Researcher: The target is the carboxyl transferase beta subunit of bacterial acetyl-coenzyme A carboxylase, with this sequence: MLKDIFRKKRKYATLSSLPPKNSEGGLAYFDEPSPEQESTRKELPDGLWVKCPKCGEALFNKDLVENQRVCLTCSYHFRIPARERLEHLVDPGSFAEWDRELQTTNPLSFPDYEEKLAEAYQKSDVSESVLTGQASIEGMPVVLAFNEGNFMMGSMGSVTGEKITRAIERAIELRCPVIIFSTSGGARMQEGILSLYQMAKTSAALGRLAEEGLLYISVLTDPTFGGVTASYASLGDIHIAEPGALIGFTGPRVIKQTMRKELPEGAQTAEFNQSHGQIDCVVERAEMRKVLGRLLRYHQEGAV

The starting design is a 66-residue minibinder: MKFKNFSEERLEEGFKRLAKVVRKDRGGDYEEAERLLIEMFKDKTEEEIFEVLIFFVQNVKRFYSN

Backbone model:
Amino acid sequence: MLKDIFRKKRKYATLSSLPPKNSEGGLAYFDEPSPEQESTRKELPDGLWVKCPKCGEALFNKDLVENQRVCLTCSYHFRIPARERLEHLVDPGSFAEWDRELQTTNPLSFPDYEEKLAEAYQKSDVSESVLTGQASIEGMPVVLAFNEGNFMMGSMGSVTGEKITRAIERAIELRCPVIIFSTSGGARMQEGILSLYQMAKTSAALGRLAEEGLLYISVLTDPTFGGVTASYASLGDIHIAEPGALIGFTGPRVIKQTMRKELPEGAQTAEFNQSHGQIDCVVERAEMRKVLGRLLRYHQEGAV
Amino acid sequence: MKFKNFSEERLEEGFKRLAKVVRKDRGGDYEEAERLLIEMFKDKTEEEIFEVLIFFVQNVKRFYSN
């Protein structure tokens, strides 16, 4: 199994997806809310317990958090804040955060954007939809980026792209592998076309990383959509997904496939994308540190 | 490789320039990168731009080899 991972050539150009419903041009690549995080949670006692959206079991929030936000009954993977994910992944005390102070300036003068940014900061404890920095995993240095879904649905704005680009550039300087955990509704509508340009900017940086012979592991988590799926999330040397993650994007000319009218069961899930060759492996959150540590170690030993 | 409403020659030139700008060391000219993208895609629809950007993503190595 591990030999197959290192022997796989980069054969995947894009991730497969269903065409977005009720969207023609534009909306499929911008952020949109996920059904699993709709307001039905407001009917529960404040922070006391939550209903698993997959199996229906009532879970005390404290127990869920202690289990890395994985359902104790059915193993459904709840979305997890970037800092919680970070703390389960890295060697204790090893994380050095970068560019925490970068903030967007509302470059298109989009109405109410400053208010939404202030709310996002208050909810998420990050200045932008991505947390970046250097750490170690099992003693091996690595550059990390984590989308924060609680910051405007993890949408990719200009500062998001800048932080990711800088992290990749620093990984080149440090000669470190890069691991990016994506969770995003897509490009940020409030920054319009500037959000789309971040697709080119981050991808160019990853092209440079590849020229330097450095490893990029892309970890796709629930959900990963739009311009993020179509850019940096799809450019990994290795693509890992968490169980059940919804992964998709608008591909050019999927009309032929939609004329068949019926969608396979489980479409856009991590498991569907793995079975169709878009995801190399599906890894449970509890095993993610071990799997990544193993991949980093094999890369060091087999590097040529 | 051909896109409606785009000159292939100008598109190729624009992406090569973008790769150079993004390749810069710390403190690179990211305002120039944004100006290049705005000018390159002036008067294009978001859908047209998205399709071209997917092409750039899928072919990014080609624009660094020169």

How does it sit?

Modeller: Our verdicts on binding come from predicted interfaces, so structures and outcomes alike are computed, not measured. The binder's third helix supplies most of the contact. Its Phe50, Leu53, Phe56, Val60 and Tyr64 follow a target helix from Leu196 to Glu211, while its Val57 meets target Ser231 and Leu235. From helix 2, binder Leu37, Ile38 and Phe41 gather around target Tyr197. Helix 1 reaches target Ala204 and Arg208.

Researcher: Does I38L with I49V gain or lose affinity relative to the start?

Modeller: It gains a great deal of predicted affinity. Binder Leu38 keeps the contact with target Tyr197 and adds Leu194, while position 49, in helix 3, trades target Ile193 for Leu196. The pose shifts, bringing binder Leu18 against target Ala200 and Ala204, and binder Arg26 into a salt bridge with target Glu169. Reshaping these hydrophobic side chains may let the helices settle better, though neither edit can be credited alone. Both carry forward into the incumbent, our best design so far.

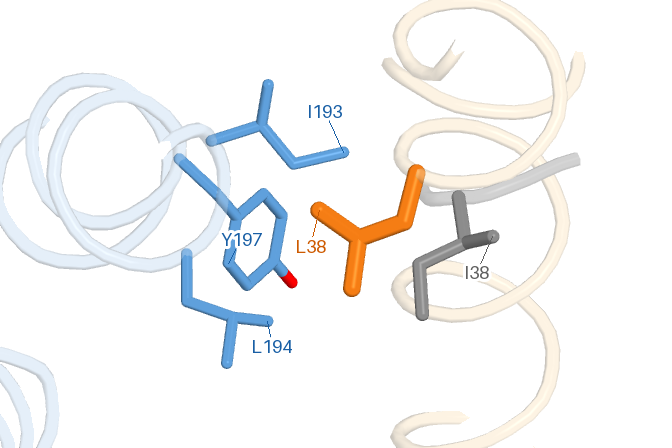
I38L beside target Ile193, Leu194 and Tyr197, with the old side chain gray, the new one orange and target residues blue. Throughout, dashed lines are the polar contacts of just the one model drawn; the text goes by what most predictions agree on, which may be fewer bonds.

Researcher: Is the effect of N5F with E47D positive, negative or null?

Modeller: Strongly positive for predicted affinity, so both edits join the incumbent. Binder loop position 5 has no stable target contact before or after. In helix 3, Glu47 lies against target Arg253, whereas the shorter Asp47 has no lasting partner. As the binder shifts, its Met1 finds target Phe249 and its Val21 and Val22 find target Tyr197, while some contacts lapse, including binder Leu18 with target Ala204. The edited residues' contacts don't explain the gain, which may be indirect.

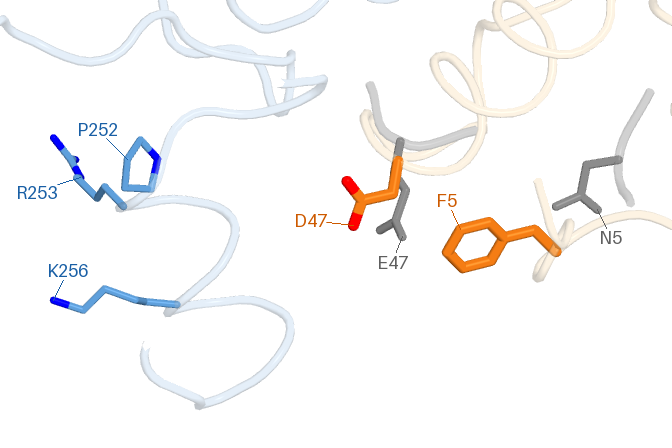
E47D and N5F, shown with target Pro252, Arg253 and Lys256.

Researcher: How do K2E and L38F affect the favourability of binding?

Modeller: It is predicted to be about the same, so the incumbent stays. Binder loop position 2 has no steady target partner with either charge. Binder Leu38 by now only grazes target Ile193, while the larger Phe38 rests against target Leu108, Ile193 and Leu194. There seems to be room for a ring, but the added contact brings no net benefit in this pair.

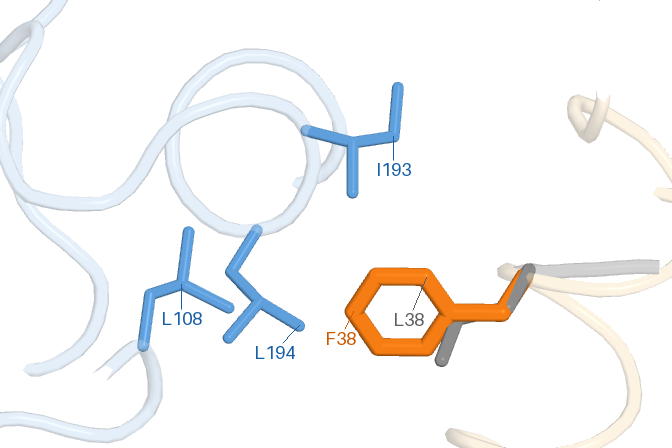
L38F with target Leu108, Ile193 and Leu194.

Researcher: Does E46L with F56Y gain or lose affinity against the incumbent?

Modeller: It loses heavily in the prediction. In helix 3, Glu46 touches target Gly26 and hydrogen-bonds to the backbone of target Leu27. Leucine's side chain cannot make that bond. It lies against target Tyr29, Phe30 and Ile193, with a backbone hydrogen bond to Tyr29. Binder Phe56 covers target Ala200 and Ala204, but Tyr56 keeps only Ala200, perhaps because a hydroxyl suits that nonpolar patch poorly. Either edit could be responsible.

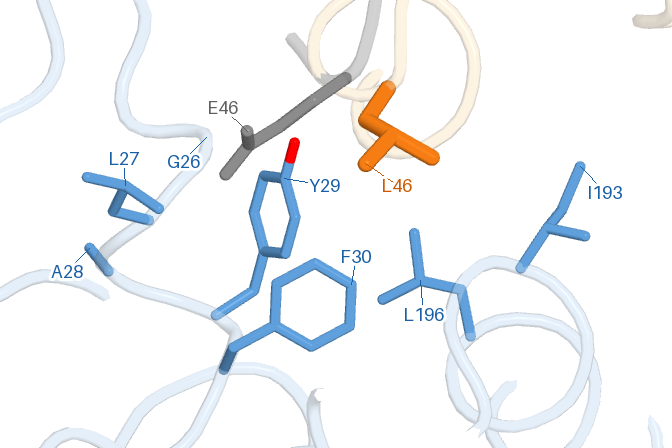
E46L with target Gly26 through Phe30, Ile193 and Leu196.

Researcher: Is pairing L38F with F56Y positive, negative or null?

Modeller: Strongly negative for modelled affinity. The binder adopts a different pose, where its Phe38 only brushes target Tyr197 and its Tyr56 again holds target Ala200 without Ala204. Since L38F is tolerated alongside K2E, suspicion falls on the new hydroxyl, although F56Y is not isolated.

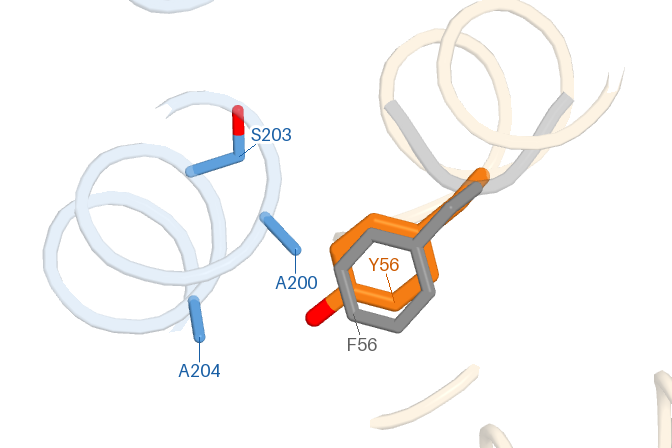
F56Y with target Ala200, Ser203 and Ala204.

Researcher: What do D25M and L37W do to the favourability of binding?

Modeller: It is predicted to fall sharply. Asp25, in binder helix 1, hydrogen-bonds to target Tyr197 and forms a salt bridge with target Lys201. Methionine still touches that tyrosine but loses both polar links. Binder Leu37 spans target Ile193 and Tyr197, while the bulkier tryptophan keeps only Tyr197. Lost polar pairing and a poorer fit are both plausible causes.

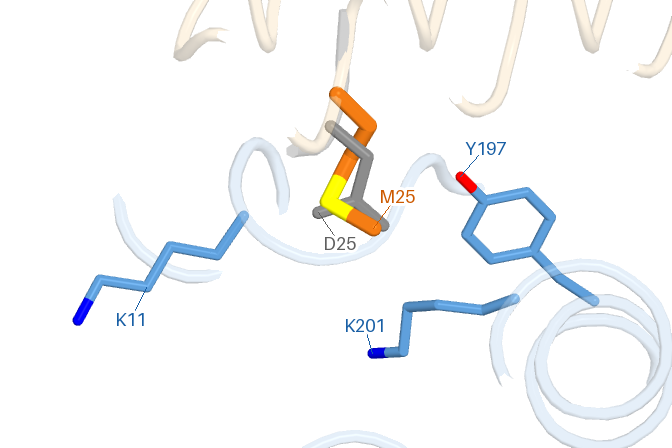
D25M with target Lys11, Tyr197 and Lys201.

Researcher: Is affinity gained or lost with L37I and E46Q?

Modeller: Much of the predicted affinity is lost. Binder Ile37, branched nearer the backbone than leucine, keeps target Tyr197 but gives up Ile193. The neutral Gln46 leaves target Gly26 and Leu27 for Tyr29 and Phe30. Both edits preserve size, so shape at 37 or charge at 46 may matter.

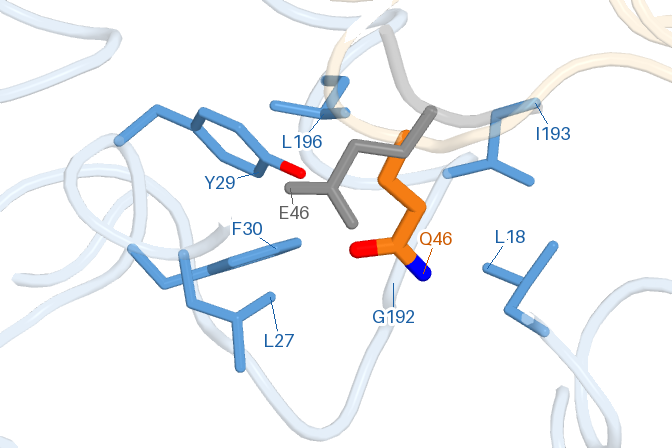
E46Q near target Leu27, Tyr29 and Phe30, with the old binder laid onto the new pose.

Researcher: Is the effect of D43G with V49I positive, negative or null?

Modeller: Negative for computed affinity, by a wide margin. Binder loop position 43 has no stable target contact either way, and both valine and isoleucine at 49 meet target Ile193, so the local contacts don't explain it. Elsewhere, binder Val60 and Phe63 lose target Ala204, and binder Met1 loses target Phe249. A looser loop or the extra bulk might displace helix 3.

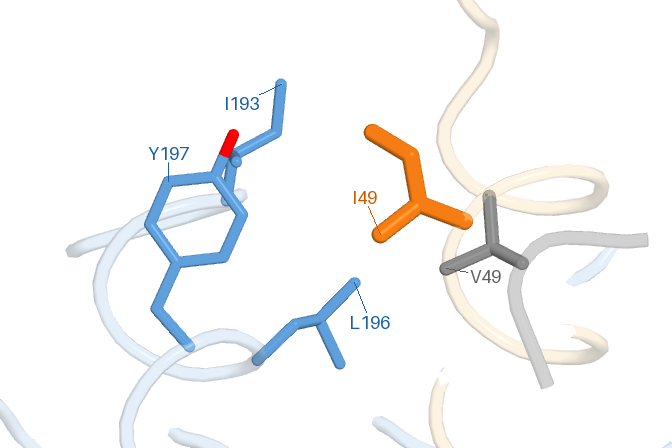
V49I with target Ile193, Leu196 and Tyr197.

Researcher: How does the favourability of binding respond to Y30K with Y64F?

Modeller: It drops steeply in the model. In binder helix 2, Lys30 exchanges tyrosine's contact with target Lys11 for a salt bridge to target Glu162. Near the end of helix 3, Phe64 still lies on target Ala204, Gly207 and Arg208, but lacks the hydrogen bond to the Ala204 backbone and the contact with target Glu211. The missing hydroxyl may be an anchor, though Y30K could also contribute.

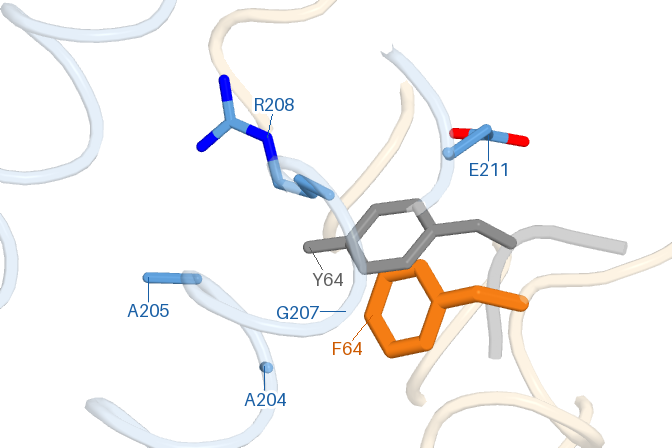
Y64F with target Ala204, Gly207, Arg208 and Glu211.

Researcher: Does E34H with V57Y gain or lose affinity?

Modeller: A large loss is predicted, and the variant cannot be placed reliably. In the incumbent, Glu34 of helix 2 touches target Leu194, and Val57 of helix 3 nestles among target Ser203, Ser231 and Leu235. Tyrosine may be too large for that space, but this is inferred from the old contacts alone.

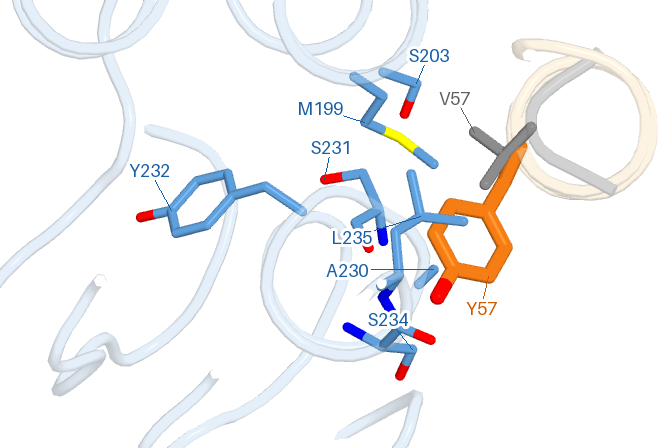
V57Y near target Ser203, Ser231 and Leu235, with the variant laid onto the incumbent's pose.

Researcher: Are D29R and E46L together positive, negative or null?

Modeller: Strongly negative for expected affinity. Binder loop position 29 has no lasting target partner before or after. Leu46 again gives up the bond to target Leu27 and lies against target Tyr29 and Phe30. In the shifted pose, binder Val21 loses target Tyr197 and binder Val22 loses target Ala200. The repetition points toward position 46, without clearing the charge reversal at 29.

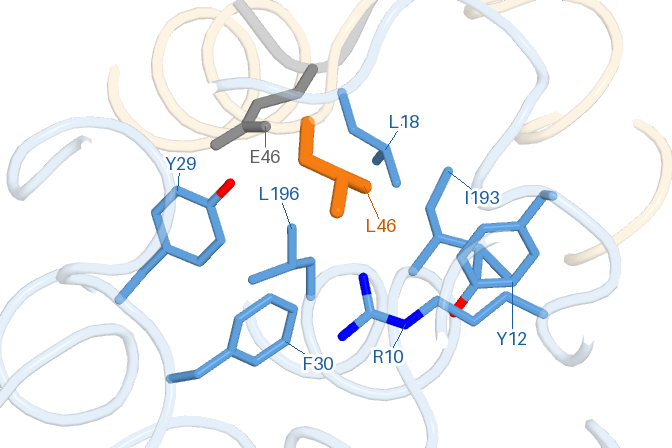
E46L near target Tyr29, Phe30 and Ile193, with the old binder laid onto the new pose.

Researcher: How is the favourability of binding affected by L38T with E46Q?

Modeller: It is predicted to go far down. Binder position 38 stays marginal, with threonine skimming target Tyr197 where leucine skims Ile193. Gln46 once more sits at target Tyr29 and Phe30 without the Leu27 bond, suggesting that an amide cannot stand in for the carboxylate. Threonine, a poorer helix former, might also unsettle helix 2.

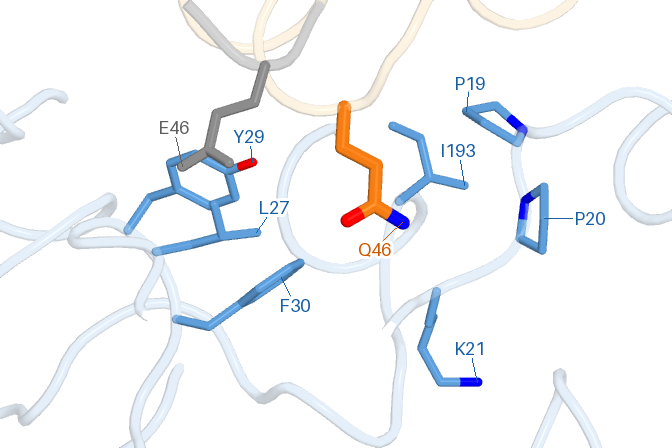
E46Q with target Leu27, Tyr29, Phe30 and Ile193.

Researcher: Is affinity gained or lost with F56I and V60L?

Modeller: The predicted loss is large, with no trustworthy pose to show new contacts. The incumbent's Phe56 covers target Ala200 and Ala204, and its Val60, a turn further on, meets target Ser203 and Ala204. Such small target residues let helices approach closely, so removing a ring and enlarging its neighbour could spoil the fit.

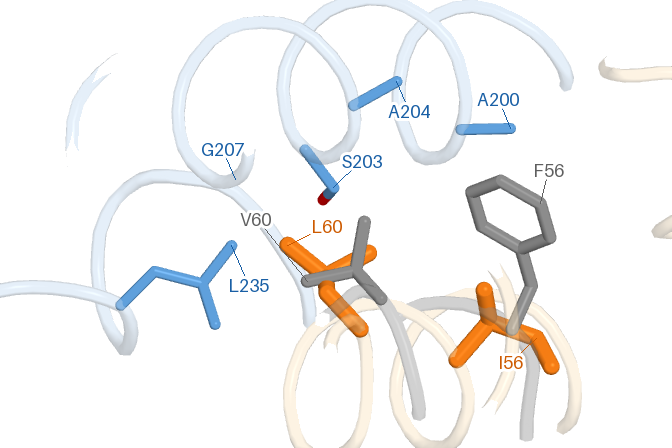
V60L and F56I near target Ala200, Ser203 and Ala204, with the variant laid onto the incumbent's pose.

Researcher: Is the effect of D25Q with R26N positive, negative or null?

Modeller: Strongly negative in the prediction, and the variant's placement is uncertain. In the incumbent's helix 1, Asp25 pairs with target Lys201, and Arg26 forms salt bridges with target Glu162 and Glu169. Each also sits near like charge, Asp25 by target Glu162 and Arg26 by target Arg166 and Lys201. Neutral amides would remove both attraction and repulsion, so the result suggests the attraction matters more.

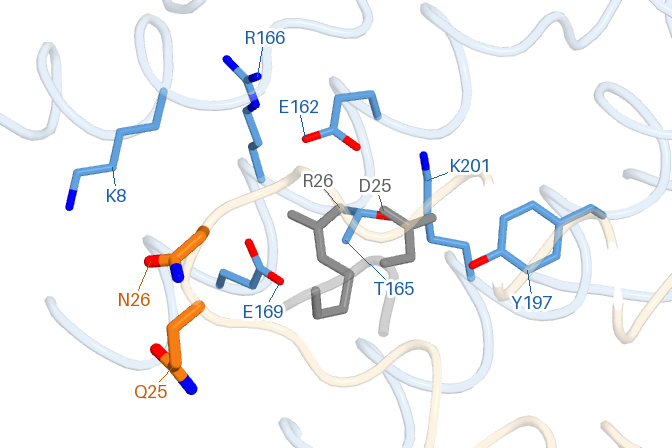
R26N and D25Q near target Glu162, Arg166, Glu169, Tyr197 and Lys201, with the variant laid onto the incumbent's pose.

Researcher: Which design is best overall?

Modeller: The one carrying I38L, I49V, N5F and E47D. It is predicted to bind far better than the start, with a confidently modelled interface: MKFKFFSEERLEEGFKRLAKVVRKDRGGDYEEAERLLLEMFKDKTEDEVFEVLIFFVQNVKRFYSN

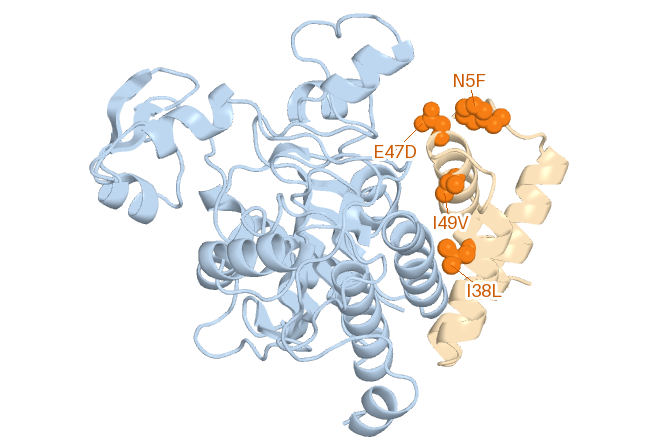
The whole final complex, with the target pale blue, the binder pale orange and side chains that differ from the start as orange spheres.

Researcher: What does this target want from a binder?

Modeller: The predictions favor a closely fitted hydrophobic face. Binder Phe50 and Leu53 cover target Met199, Phe56 and Val60 lie over target Ala204, and a compact Val57 fits beside target Ser231 and Leu235. Binder Leu37 spans target Ile193 and Tyr197, with a small Val49 alongside. Around that face they favor polar anchors on the binder: acidic Asp25 and basic Arg26 for salt bridges, and Glu46 and Tyr64 for hydrogen bonds to the target backbone.

They disfavor pairs of edits that remove those anchors, replace Phe56, reshape Leu37 or enlarge the valines at 49, 57 and 60, even when new contacts appear. Binder position 38 seems more tolerant. Because every edit comes with a partner, each preference at a single position remains an inference.